The target is the phosphatase-like domain-containing protein from Bartonella annotated as a beta-lactamase hydrolase-like protein.

Target sequence: MKLRQIEDDVFVSNQIDITHMQTLVDAGIKTIICNRPDKEDPNQPDFSTIQEAAQHHGIQAYYVPVVPPTIEQSSVEAMRQILTTASYPILAYCNYGIRSVHLYHLARP

Starting minibinder sequence: GGFEEVRAESYRLMRETYLPSLPSAKLVVRLFEEMNDEEKADMFIDNFREPYKEMMKRYGGLSEKEAKKAIVKAVKEFMAEVKRLLAAQ

Every structure and binding outcome here is a computed prediction, not a measurement.

Introducing D46A and F48I into the binder greatly decreases its predicted affinity for the target. In the parent sequence, Asp46 forms a salt bridge with target Arg99, hydrogen-bonds to Asn95 and rests against Tyr96. Alanine can make neither polar interaction, and Ile48 only grazes target Pro69, against which Phe48 was seated. Either loss could matter, so the pair does not separate their costs. Neither substitution is kept.

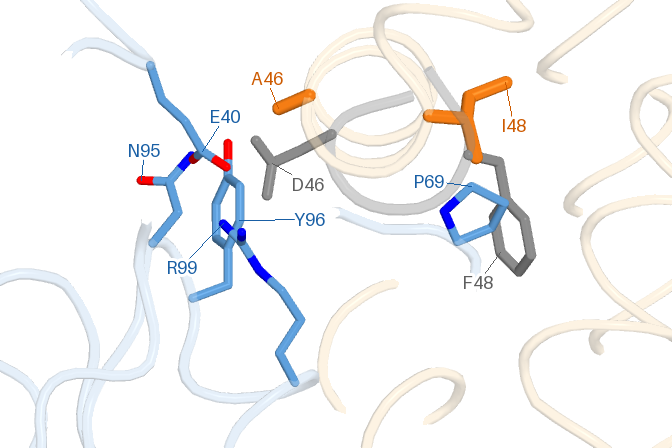
D46A and F48I near target Glu40, Pro69, Asn95, Tyr96 and Arg99, with old side chains gray, new ones orange and target residues blue. In every panel, a dashed line is a polar contact in that particular model; only those that persist from model to model count as bonds in the text.

The next candidate carries D46R alone, and the prediction is strongly destabilizing for binding. Arginine at this site in the binder's third helix gives up the bonds to target Asn95 and Arg99 and merely brushes Tyr96. Although target Glu40 is nearby, no salt bridge forms with it. The site seems to suit a short, acidic side chain that can pair with Arg99, and the binder retains Asp46.

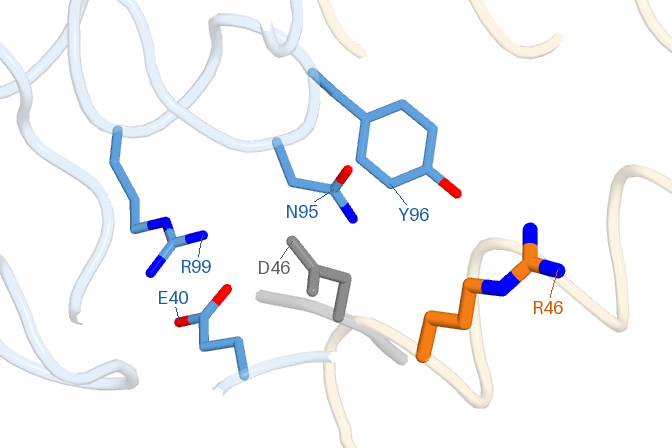
D46R with target Glu40, Asn95, Tyr96 and Arg99.

The Y18F variant shows essentially unchanged binding in the model. Tyr18, in the binder's first helix, lies against target Ile98 and His102, and phenylalanine preserves both contacts. Because the two side chains differ only by a hydroxyl, that group probably contributes little. The parent sequence stays as it is.

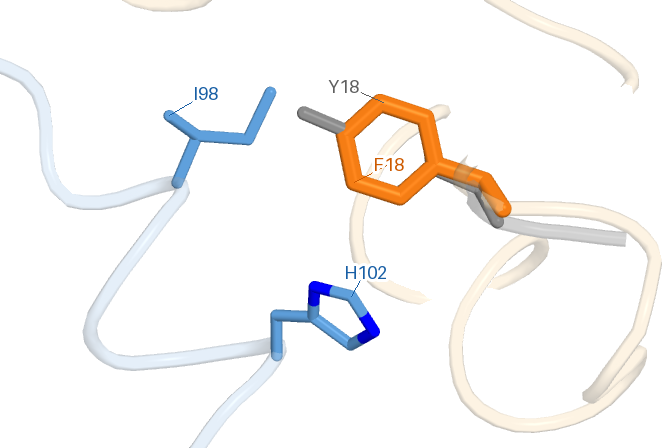
Y18F beside target Ile98 and His102.

Carrying Y18R, the candidate is expected to be a far weaker binder than the parent sequence. Arg18 finds no lasting partner, leaving target Ile98 and His102 without the ring that covered them. A flexible, charged chain is presumably a poor match for this partly nonpolar surface. New contacts elsewhere, including a salt bridge from binder Glu39 to target Lys2, do not compensate.

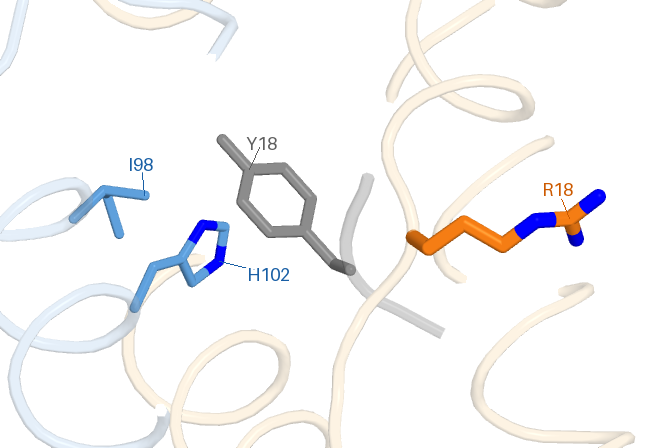
Y18R with target Ile98 and His102.

Y18I appears detrimental to predicted binding. Isoleucine still meets target His102 but no longer reaches Ile98. Taken together, the substitutions at binder position 18 suggest that hydrophobicity alone does part of the job, while a broad aromatic ring spans the site better. Tyr18 remains.

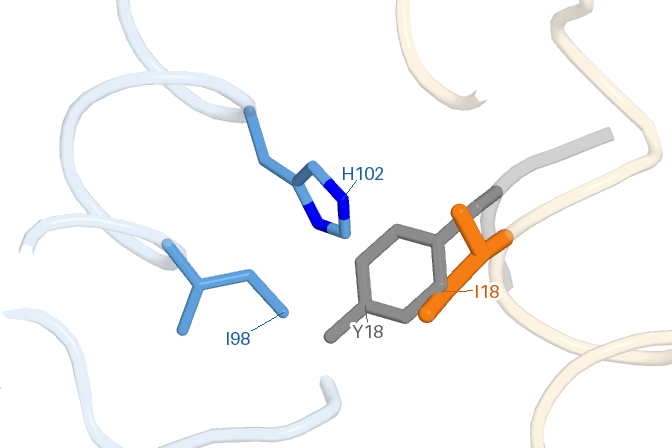
Y18I alongside target Ile98 and His102.

What N47F produces in the model is weaker binding. Asn47, in the binder's third helix, touches target Ile98, whereas phenylalanine lies against Pro68, Pro69, Arg99 and His102. Meanwhile, binder Leu27 loses target Ile6, and binder Leu31 loses target Arg4. The bulky ring may gain its local contacts at the price of unseating the second helix, and the substitution is set aside.

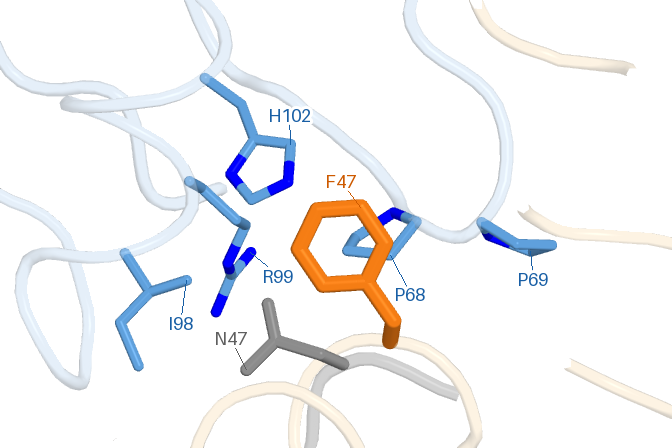
N47F among target Pro68, Pro69, Ile98, Arg99 and His102.

Introducing S21I into the binder increases its predicted affinity. Ser21, in the loop between the first two helices, scarcely reaches target His105. Isoleucine settles against both His105 and Leu106, probably burying nonpolar surface that the small, polar serine leaves exposed. This candidate becomes the parent sequence.

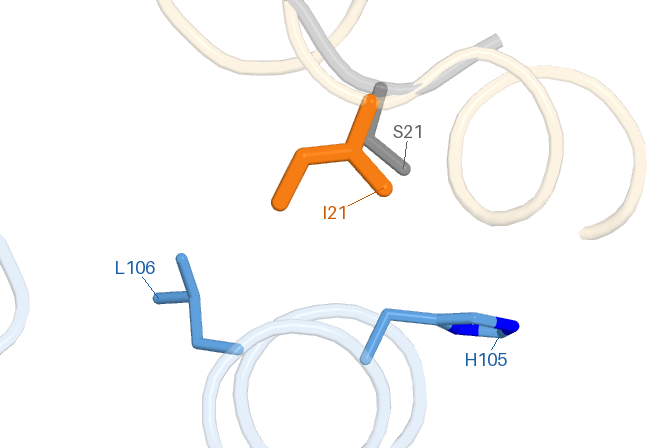
S21I next to target His105 and Leu106.

For E34L, the computed verdict is destabilizing for binding. Glu34, in the binder's second helix, both lies along target Arg4 and forms a salt bridge with it. Leucine preserves the packing but cannot pair with the charge, which suggests that the carboxylate is the valuable part of this side chain. The binder keeps Glu34.

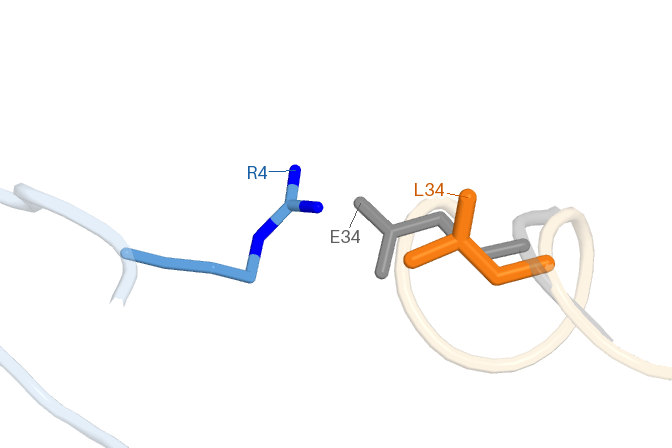
E34L beside target Arg4.

The variant with M43Y and N47Q shows much poorer predicted binding. In the binder's third helix, Tyr43 contacts target Tyr96 and Ile98 just as methionine does, while Gln47 trades target Ile98 for Pro68. Farther away, binder Tyr18, Leu27 and Leu31 lose their respective contacts with target His102, His105 and Gly97. Enlarging both side chains may shift how the binder sits, although neither substitution can be blamed separately. Both are dropped.

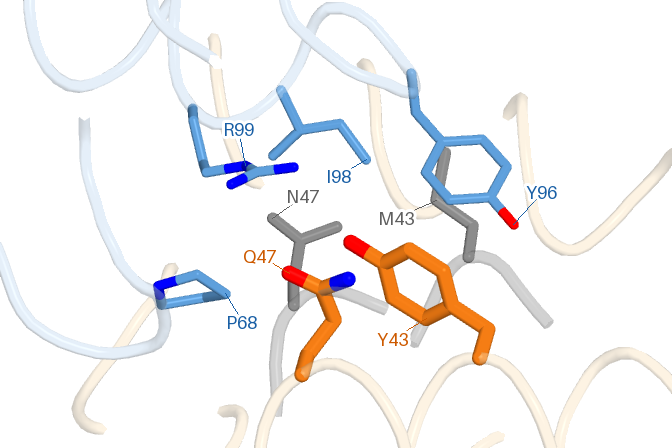
M43Y and N47Q with target Pro68, Tyr96, Ile98 and Arg99.

Carrying I21S and P23R, the candidate is predicted to bind more weakly than the parent sequence. Returning to serine removes the packing of binder Ile21 against target His105 and Leu106. Arg23, in the binder's second helix, makes fuller contact with His105 than proline does, but brings a positive charge close to target Arg108. The reversion alone could account for the decline, so any added cost of repulsion is uncertain. The parent sequence stands.

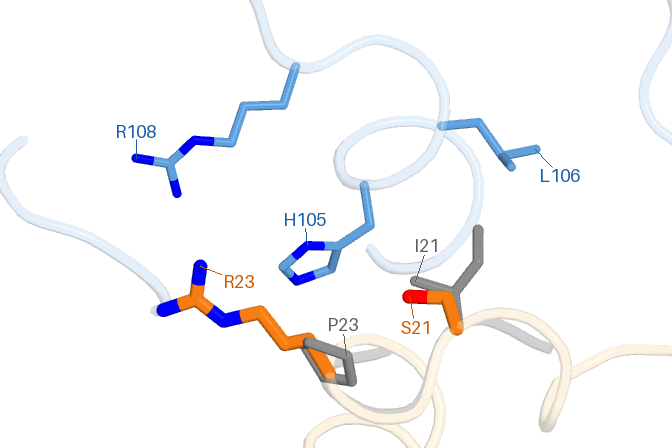
I21S and P23R near target His105, Leu106 and Arg108.

The combination of L27V and D42T appears detrimental to modelled binding. In the binder's second helix, the shorter Val27 holds on to target Ile6 and Val101 but loses His105, and binder Phe32 also parts from target Ile98. Binder position 42 only skims target Tyr96, whether it is aspartate or threonine. The contacts point more toward valine, which is also less favorable in helices than leucine, but its effect is not isolated. Neither substitution is carried forward.

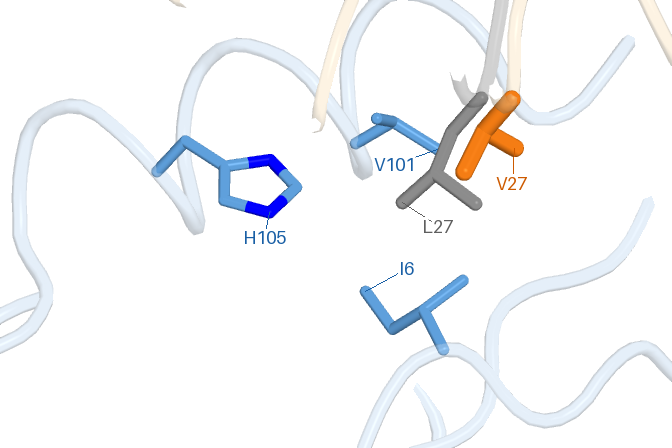
L27V with target Ile6, Val101 and His105.

What I21V produces is weaker predicted binding to the target. Valine, one carbon smaller, still touches target His105 and picks up His102, but falls short of Leu106. Binder Leu27 and Leu31 also lose contact with target His105 and Gly97, respectively. With both serine and valine ranking below isoleucine, this loop position seems to reward nonpolar reach, and Ile21 stays.

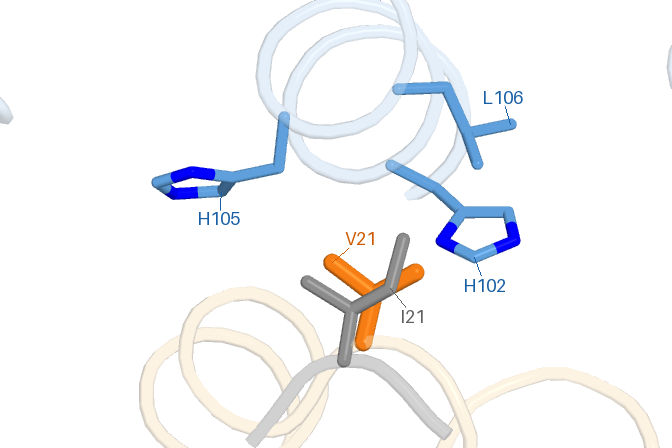
I21V beside target His102, His105 and Leu106.

Introducing S24L and M43A into the binder raises its computed affinity. Ser24, in the second helix, contacts only target His105, while leucine extends across Val101, His102 and His105. Binder Ala43 keeps target Tyr96 but gives up Ile98. The wider interface adjusts too: binder Glu34 and Glu39 gain polar interactions with target Lys2, while binder Tyr18, Ile21 and Leu27 lose target His102, Leu106 and His105, respectively. Fuller coverage of the target helix by leucine is a plausible explanation, but the credit belongs to the pair. Both substitutions enter the parent sequence.

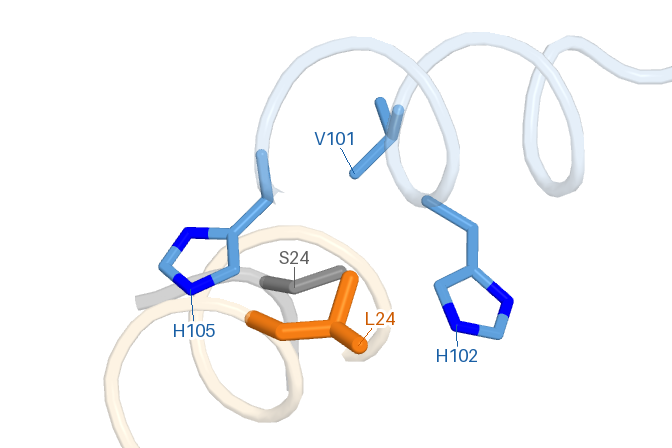
S24L with target Val101, His102 and His105.

The next candidate carries L27N, and the prediction is neutral for binding. Asparagine, close to leucine in size, maintains the contacts with target Ile6 and Val101 and adds a hydrogen bond to His105. However, binder Leu24 slips away from target Val101 and His102. The polar gain and the packing losses may roughly cancel, and Leu27 is retained.

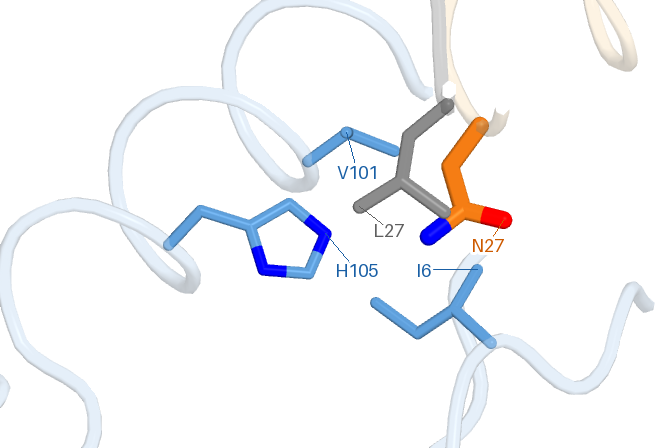
L27N near target Ile6, Val101 and His105.

The variant with T17H and L31F shows about the same predicted binding as the parent sequence. His17, in the binder's first helix, rests on target Pro69, which threonine only grazes. Phe31, in the second helix, keeps leucine's contacts with target Gly97, Ile98 and Val101 and adds Arg4 and Val12. Against this, binder Phe32 loses target Ile98, and binder Glu34 loses its backbone hydrogen bond to target Lys2. The added contacts bring no evident net benefit, and neither substitution is adopted.

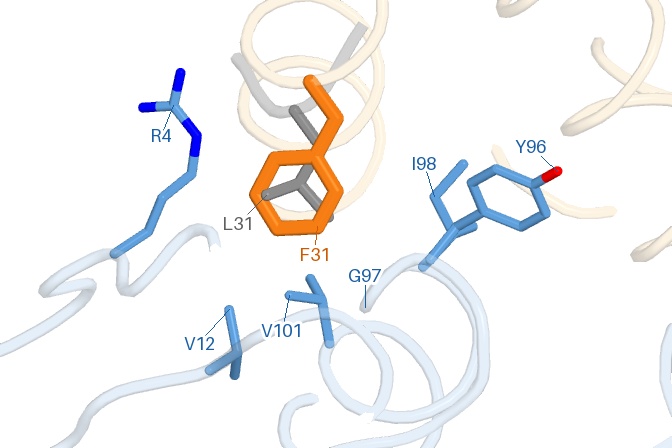
L31F among target Arg4, Val12, Tyr96, Gly97, Ile98 and Val101.

Carrying D46H and N47V, the candidate is expected to bind far more weakly than the parent sequence. His46 hydrogen-bonds to target Glu40 and Arg99, but lacks aspartate's salt bridge to Arg99 and its hydrogen bond to Asn95. Val47 keeps target Ile98 and loses Pro68, while binder Phe48 and Arg49 separate from target Pro69 and Asp41, respectively. Valine may share the blame, but the result agrees with the other replacements of Asp46. Both substitutions are discarded.

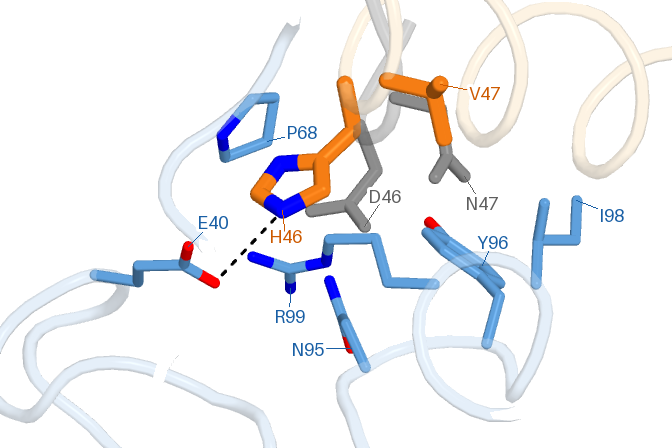
D46H and N47V with target Glu40, Pro68, Asn95, Tyr96, Ile98 and Arg99.

The best candidate overall carries S21I, S24L and M43A. Its interface is modelled with confidence, and it is predicted to bind far better than the starting design.

Final sequence: GGFEEVRAESYRLMRETYLPILPLAKLVVRLFEEMNDEEKADAFIDNFREPYKEMMKRYGGLSEKEAKKAIVKAVKEFMAEVKRLLAAQ

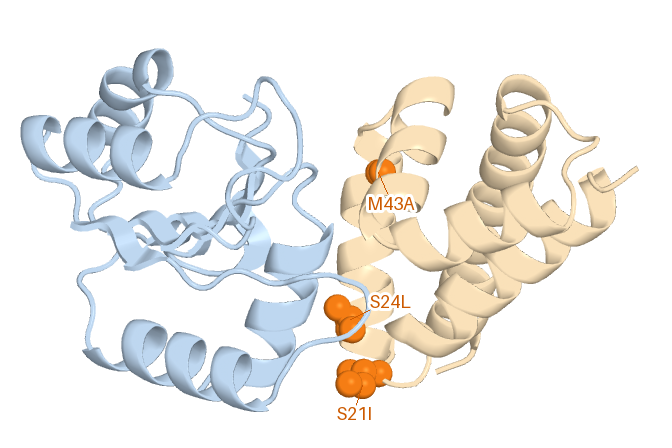
The whole final complex, with the target pale blue, the binder pale orange and the side chains that differ from the start shown as orange spheres.

The predictions favor a binder that covers the target helix from Ile98 to Leu106 with nonpolar side chains and meets the neighboring positive charges with acidic ones. On the binder, the nonpolar face calls for an aromatic ring at position 18 against target Ile98, isoleucine at 21 beside target His105, and leucine at 24 across target Val101, His102 and His105, the last supported only together with alanine at 43. Binder Leu27, Leu31 and Phe32 complete this face, with asparagine tolerated at 27 and phenylalanine at 31, at least alongside T17H.

Among the polar contacts, the strongest predicted preference is for binder Asp46, bonded to target Asn95 and Arg99, followed by binder Glu34, paired with target Arg4. Binder position 47 fares best as the compact asparagine. The predictions argue against removing either acidic group, placing arginine at 18, shrinking the side chain at 21, or adding bulk at 47, alone or together with 43, even when the larger residue touches more of the target.